The target is the chemotaxis protein CheW from Alphaproteobacteria.

Target sequence: MTATSELKSASEAEAPAKGGVPLQFISFRVGQEEYAIDIMSVREIKGWTETTELPNQPEFVRGVVNLRGTIVPIFDLGCRFGLGLTKATPTHVVIIVAVNERTIGLLVDAVSDILDVQSDEIKPVPDVDRTIGSEFLAGIIAAQDGMVVLLSLQNLLSRQVIGETSAVAA

Starting antibody Fv, with heavy (HC) and light (LC) chains each numbered sequentially: VH: QVQLVQSGAEVKKPGESVKVSCKASGYTFTKSSYHWVRQAPGQGLEWMGWIDPLKDTIQYNEKFKGRVTITADKSTSTAYMELSSLRSEDTAVYYCARTILIFSYWGQGTTVTVSS VL: DIQMTQSPSSLSASVGDRVTITCKASQNIDDKLAWYQQKPGKAPKLLISSATILLSGVPSRFSGSGSGTDFTLTISSLQPEDFATYFCQQDETDPYTFGQGTKVEIK

Structure prediction before any mutation:
Amino acid sequence: MTATSELKSASEAEAPAKGGVPLQFISFRVGQEEYAIDIMSVREIKGWTETTELPNQPEFVRGVVNLRGTIVPIFDLGCRFGLGLTKATPTHVVIIVAVNERTIGLLVDAVSDILDVQSDEIKPVPDVDRTIGSEFLAGIIAAQDGMVVLLSLQNLLSRQVIGETSAVAA
Amino acid sequence: QVQLVQSGAEVKKPGESVKVSCKASGYTFTKSSYHWVRQAPGQGLEWMGWIDPLKDTIQYNEKFKGRVTITADKSTSTAYMELSSLRSEDTAVYYCARTILIFSYWGQGTTVTVSS
Amino acid sequence: DIQMTQSPSSLSASVGDRVTITCKASQNIDDKLAWYQQKPGKAPKLLISSATILLSGVPSRFSGSGSGTDFTLTISSLQPEDFATYFCQQDETDPYTFGQGTKVEIK
């Protein structure tokens, strides 16, 4: 029932309603914070399994898995955000995403919910002092349980990060 | 917040039909699949069928022998289940469930009582 | 149709006990198994998807394991609020069948 639902393109949605374009995000926890990404980028969600390590990669690149013939690098988001290497257990989750024809996995602590919002409900990130990963923040969504930080998959997985990982893996 | 609100309780006689509604909140009705599940008093859960409102793909549990009809109305963000030729054993709570990825969100249930 | 068989049908346990519920599929369903909790008069609540994935709103004392045909739900330290009936459901193919349920009672 839950494991086989087909994802649907946002471009196939109804015409925009008052208040902007309807968007869906999946929210998840990393450390003590809630983050979200565009659901249209998500290919599947899997429980954590051990990866095959690669030499000479940034610490946040945990390794690769073979996903039905595709080599998929696994990025440790907690580590990327400065929380140190995640002590992953079977309760940890890997969100498989596709960005610019590349497929990667995001290691997160847990998945939380599906968020339905209008595009004008996304608030800008405050201009505060530099923090690790601040360039990956794309907005803030107010949810019932507090704030959820929207990530820019494009910035998180920039050509520099994706290119370095893919060049080594390829 | 994803919420599902179902229509109220119904009392029916054998041979009649019942149509239960399930209204979804939010902006993305067609981005989810909708399942119908029933539970007879003191019994387990029984899957009845599902619909994808975007593609109008529908699957039924063959157990109901064509007595169940599942539909959706995109303009009102509402899924429907109609059960015809009611029997006393159709007395149950009927749930709708909205699914997307690994998530499911359930309505509060609709009690249908079939008595002569 | 895929038959889902739960064991035990009911159990009684004390607060703090470790509780284990098993679910067996009549054929291989890979990891396509969900666990639900249902309290009297309420709709089922999803606890675990894909055999092992605990949603962040579900207490960490709950865990799921298994693949293929044999699956387990574990409550590591039973709490009074865990009094409920627990159901497994296979997500491999329609009809998406449920186990018969396991009633957990607190002594």
């Amino acid at each position: 029932m839950t494991a086989t639902s087909e994802l649907k393109s946002a471009s196939e949605a109804e015409a925009p309603a008052k208040g902007g374009v309807p968007l869906q995000f999946i929210s998840f926890r990393v450390g003590q914070e809630e983050y979200a990404i565009d659901i249209m980028s998500v290919r599947e969600i899997k429980g954590w399994t051990e990866t095959t390590e690669l030499p000479n990669q940034p610490e946040f690149v945990r390794g690769v898995v073979n996903l039905r013939g595709t080599i998929v690098p696994i990025f440790d988001l907690g580590c990327r955000f400065g929380l140190g290497l995640t002590k992953a257990t079977p309760t940890h989750v890997v969100i498989i995403v596709a960005v610019n024809e590349r497929t990667i996995g995001l290691l997160v602590d847990a998945v939380s919910d599906i968020l339905d919002v209008q595009s004008d409900e996304i608030k800008p990130v405050p201009d505060v002092d530099r923090t690790i990963g601040s360039e990956f923040l794309a907005g803030i969504i107010a949810a019932q349980d507090g704030m959820v930080v929207l990530l820019s998959l494009q910035n998180l997985l920039s050509r520099q990060v994706i290119g370095e990982t893919s060049a080594v893996a390829a | 917040q994803v919420q599902l609100v179902q229509s109220g309780a119904e009392v029916k006689k054998p041979g009649e039909s019942v149509k239960v509604s399930c209204k979804a909140s939010g902006y993305t009705f067609t981005k989810s699949s909708y399942h119908w599940v029933r539970q007879a008093p003191g019994q387990g859960l029984e899957w009845m069928g599902w619909i994808d409102p975007l593609k109008d793909t529908i699957q039924y549990n063959e157990k109901f022998k064509g007595r169940v009809t599942i539909t959706a109305d995109k303009s009102t963000s509402t899924a429907y289940m109609e059960l015809s030729s009611l029997r006393s054993e159709d007395t149950a709570v009927y749930y709708c469930a909205r699914t997307i990825l690994i998530f499911s969100y359930w309505g509060q249930g609709t009690t249908v009582t079939v008595s002569s | 149709d895929i038959q889902m068989t739960q064991s035990p049908s009911s159990l009684s346990a004390s607060v703090g006990d470790r509780v284990t519920i098993t679910c067996k599929a009549s054929q291989n369903i890979d990891d396509k198994l969900a666990w639900y909790q249902q309290k009297p008069g309420k709709a089922p609540k999803l606890l675990i998807s894909s055999a092992t994935i605990l949603l962040s709103g579900v207490p960490s004392r709950f865990s799921g394991s298994g693949s293929g045909t044999d699956f387990t739900l574990t409550i590591s330290s039973l709490q009074p609020e865990d009094f409920a009936t627990y159901f497994c459901q296979q997500d491999e193919t329609d009809p998406y069948t449920f186990g018969q349920g396991t009633k957990v009672e607190i002594k």

All structures and binding outcomes here are computer predictions, not measurements.

## Step 1: HC S32→N

HC S32, in CDR-H1, only grazes target K8. What does a longer, amide-bearing side chain do here?

The swap is predicted to be tolerated, with no clear gain, so the starting design remains the incumbent, the best so far. HC N32 brushes target Q24, and LC K32 gains a salt bridge with target E44. At the swapped site, one marginal contact seems simply to replace another.

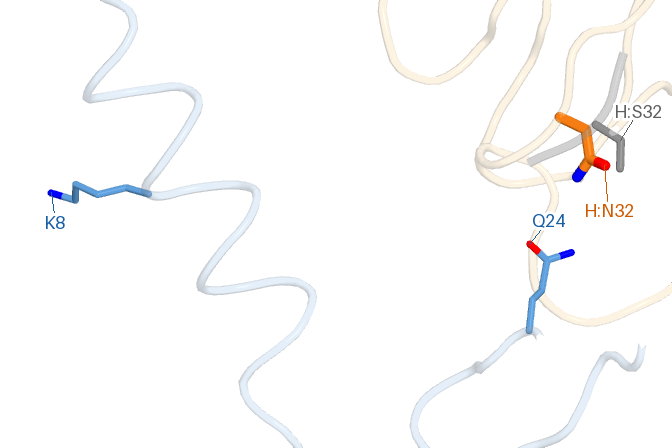
HC S32→N near target K8 and Q24, with the old side chain gray, the new one orange and target residues blue. These views use one predicted model apiece and draw its polar contacts as dashes; the text follows the consensus of the predictions, so the two can differ.

## Step 2: HC K31→H

HC K31, also in CDR-H1, rests against target Q24. How does a histidine ring compare with this flexible, charged chain?

Histidine is predicted to impair binding and is dropped. It lies against target K8, A10 and M40 instead. HC Y27 moves from target D116 to I39, while HC I100 loses I39. The cost may come from this wider rearrangement rather than from histidine itself.

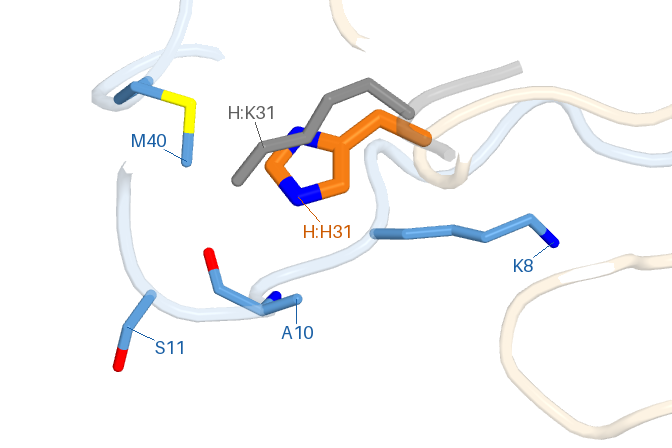
HC K31→H with target K8, A10, S11 and M40, the old binder overlaid on the new pose.

## Step 3: LC T52→W

In CDR-L2, LC T52 makes glancing contact with target G47 and P90. What happens with a bulky tryptophan in its place?

The modelled interaction gets weaker, and threonine stays. Tryptophan does settle against target P90, so the contacts leave the loss unexplained. Closer packing alone does not guarantee a better design.

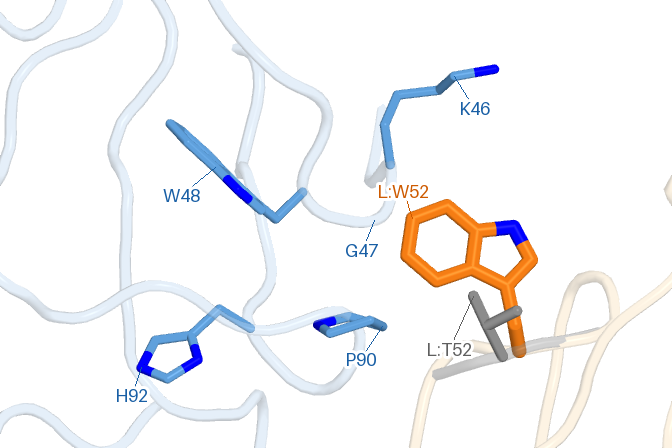
LC T52→W beside target K46, G47, W48, P90 and H92.

## Step 4: HC S104→P

HC S104, in CDR-H3, has no consistent contact with the target. Does a proline here matter?

It is expected to reduce affinity, so the incumbent stands. Proline only skims target T2, and LC D91 gains contact with target A3. As in step 2, HC Y27 leaves target D116 for I39, which HC I100 loses. Proline's constrained backbone may disturb how the loop presents its other residues.

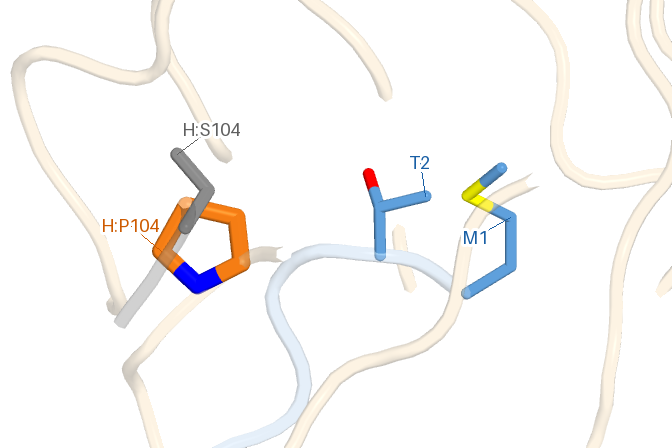
HC S104→P near target M1 and T2.

## Step 5: HC S33→R

HC S33, in CDR-H1, lightly touches target K8. What follows from a long, positively charged arginine here?

The swap is predicted to improve binding and joins the incumbent. Yet arginine has no steady target partner. Elsewhere, HC Y27 now lies against target I114 and hydrogen-bonds to its backbone, while LC D31 approaches the like-charged target E44. The benefit is probably indirect, perhaps through a repositioned CDR-H1.

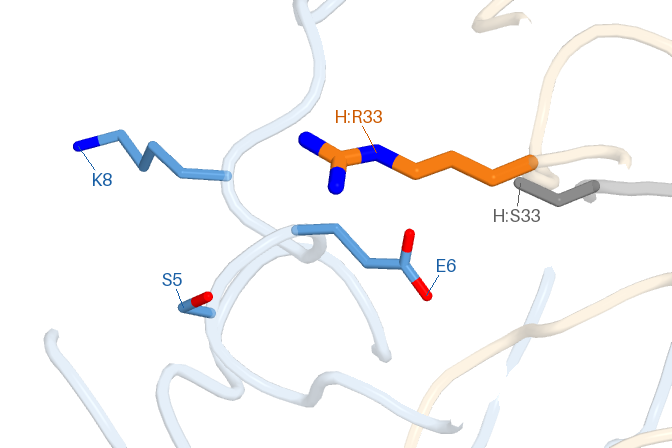
HC S33→R with target S5, E6 and K8.

## Step 6: HC S32→Y

With arginine beside it, HC S32 has no regular target contact. How does tyrosine fare at this position?

The modelled interaction gets stronger, and the incumbent now carries HC S33→R + HC S32→Y. Tyrosine hydrogen-bonds to target Q24 and D116 and presses against D116. HC Y27 gives up its contacts with target I114, and HC T28 its backbone hydrogen bond to D116. The ring plausibly carries a hydroxyl to partners beyond serine's reach. The shorter asparagine only brushed Q24, though that was without HC R33.

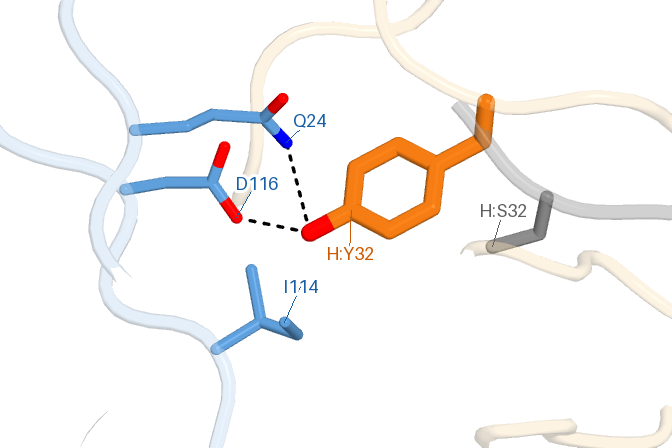
HC S32→Y with target Q24, I114 and D116.

## Step 7: HC T28→A

HC T28, in CDR-H1, now just grazes target E14, P22 and D116. What is the effect of trimming it to alanine?

The swap is predicted to be damaging and is set aside. Alanine makes faint contact with target E14, Q24 and D116. Among several shifts elsewhere, LC S50 loses its hydrogen bond to the backbone of target I45, while HC Y105 gains one to target D113. Threonine may help position the loop, but these mixed changes give no clear cause.

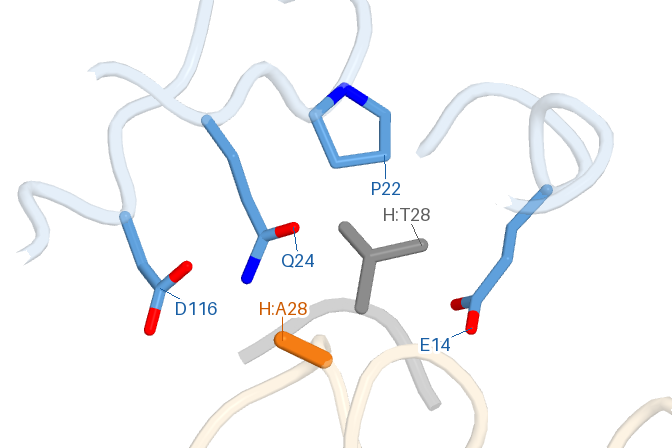
HC T28→A among target E14, P22, Q24 and D116.

## Step 8: HC Y27→L

HC Y27, in CDR-H1, leans on target D116. How does a branched aliphatic side chain compare with the aromatic one?

Leucine is expected to reduce affinity, so tyrosine is retained. Although leucine contacts target D116 and V117, HC Y32 loses its packing against D116. The ring at position 27 may therefore help keep HC Y32 seated.

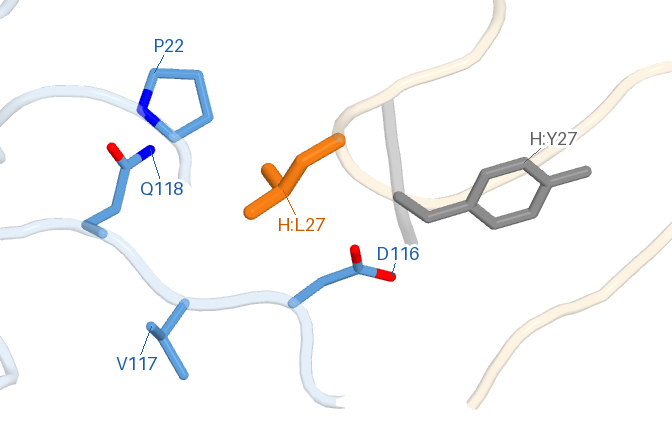
HC Y27→L with target P22, D116, V117 and Q118, the old binder overlaid on the new pose.

## Step 9: HC F103→G

HC F103, in CDR-H3, sits against target I26, S112, D113 and I114. What happens when glycine removes the side chain?

The modelled interaction gets far weaker, and the swap is discarded. The variant cannot be placed reliably on the target, so no new contacts can be described. Glycine likely both removes a hydrophobic anchor on the target's strands and loosens the loop.

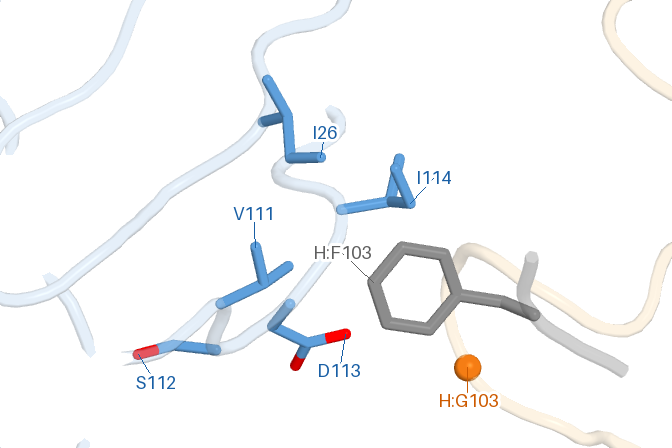
HC F103→G with target I26 and V111 to I114, the variant overlaid on the earlier design's pose.

## Step 10: HC K31→H

HC K31 still contacts target Q24, but is now followed by HC Y32 and R33. What does histidine do in this setting?

This time it is predicted to be tolerated, though the incumbent keeps lysine. Histidine stays against target Q24, adds P22 and hydrogen-bonds to D116. The rearrangement of step 2 does not recur, suggesting that the altered neighbours steady the loop. A swap's effect can depend on the surrounding sequence.

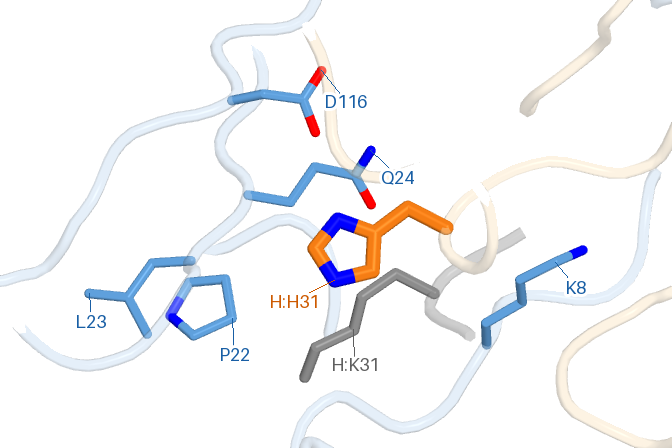
HC K31→H near target K8, P22, L23, Q24 and D116.

## Step 11: HC L54→F

HC L54, in CDR-H2, has no steady target partner in the incumbent. Does a larger, aromatic side chain change anything?

Expected affinity stays about the same, and leucine remains. Phenylalanine finds no lasting contact either, so its extra hydrophobic surface presumably goes unused.

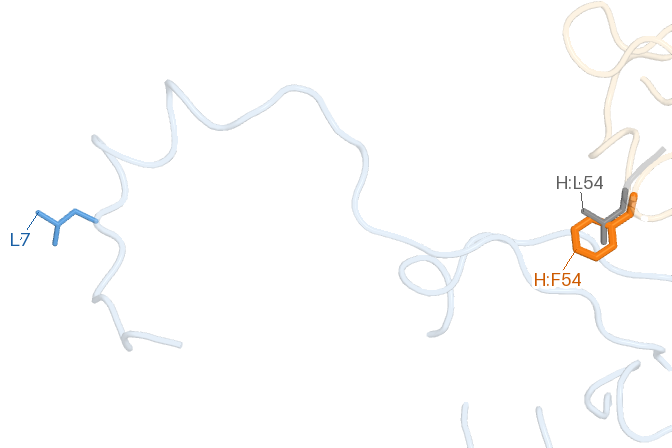
HC L54→F shown with target L7.

## Step 12: LC I53→V

LC I53, in CDR-L2, nestles against target I45, K46, G47 and V93. What comes of shortening it by one carbon?

Valine is predicted to be tolerated but does not displace the incumbent. It keeps target K46 and V93 while losing I45 and G47, and HC V37, HC T99 and LC D91 pick up contacts with target M1. The remaining hydrophobic contact may suffice, or those gains may offset the loss.

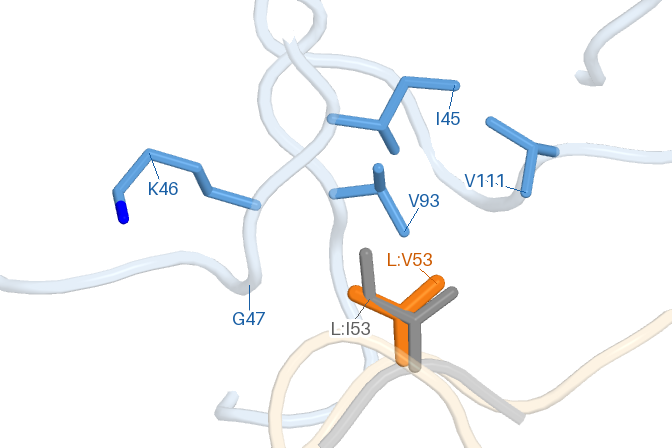
LC I53→V with target I45, K46, G47, V93 and V111.

## Step 13: HC D56→S

HC D56, in CDR-H2, does not consistently touch the target. Does exchanging its negative charge for a small hydroxyl group matter?

The modelled interaction is essentially unchanged, and aspartate stays. Serine also lacks a steady partner, suggesting that this position lies outside the working interface.

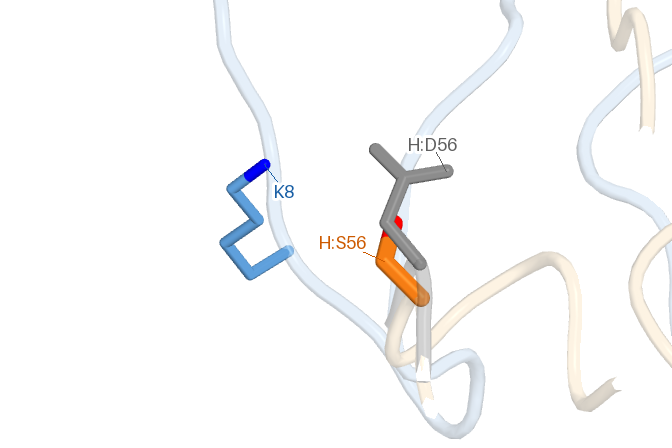
HC D56→S shown with target K8.

## Step 14: HC K55→E

Neighbouring HC K55 likewise makes no stable target contact. What does reversing its charge do?

The reversal is predicted to leave binding much as it was and is not adopted. Glutamate merely brushes target S9. Neither residue forms a salt bridge with the target, which probably explains the indifference to charge.

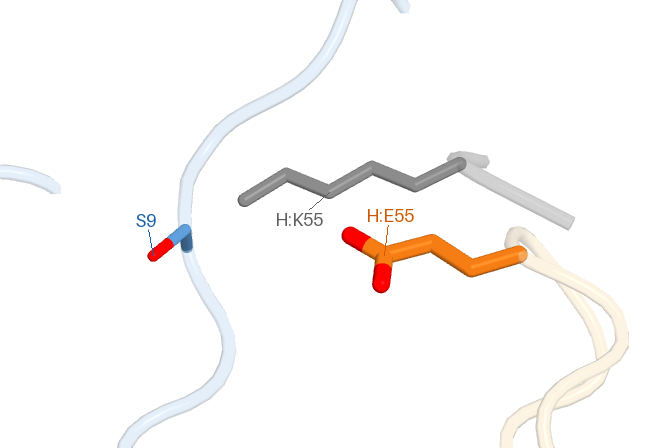
HC K55→E near target S9.

## The resulting design

The overall best design carries HC S32→Y + HC S33→R. It is predicted to bind better than the starting design, and its interface is modelled with confidence.

Final sequence: VH: QVQLVQSGAEVKKPGESVKVSCKASGYTFTKYRYHWVRQAPGQGLEWMGWIDPLKDTIQYNEKFKGRVTITADKSTSTAYMELSSLRSEDTAVYYCARTILIFSYWGQGTTVTVSS VL: DIQMTQSPSSLSASVGDRVTITCKASQNIDDKLAWYQQKPGKAPKLLISSATILLSGVPSRFSGSGSGTDFTLTISSLQPEDFATYFCQQDETDPYTFGQGTKVEIK

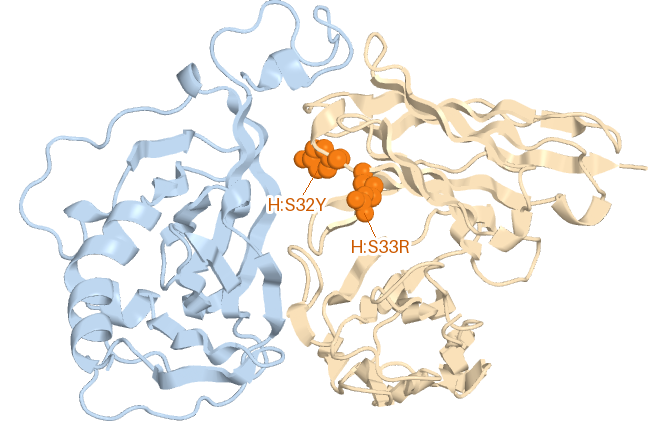
The whole final complex, with the target pale blue, the binder pale orange and the side chains of HC Y32 and R33 as orange spheres.

## What this target wants

The predictions favor a hydrophobic CDR-H3. HC I100, L101 and I102 together cover target I39, V42, I45 and I114, while HC F103 lies against I26 and S112 to I114. Of these, only F103 is tested, and removing its ring causes the largest predicted loss.

In CDR-H1, they favor tyrosine at HC 32 to hydrogen-bond with target Q24 and D116, supported by tyrosine at HC 27, threonine at HC 28 and arginine at HC 33, which seems to act indirectly. In that setting, HC 31 accepts lysine or histidine.

LC 53 suits a branched hydrophobic residue, isoleucine or valine, against target K46 and V93. LC D30, D31 and K32 form modelled salt bridges with target R68, K46 and E44 respectively, though each also sits near a like charge and none is tested.

The swaps at HC 54 to 56 offer no predicted gain. The predictions argue against tryptophan at LC 52, proline at HC 104, leucine at HC 27, alanine at HC 28 and, above all, stripping the side chain from HC F103.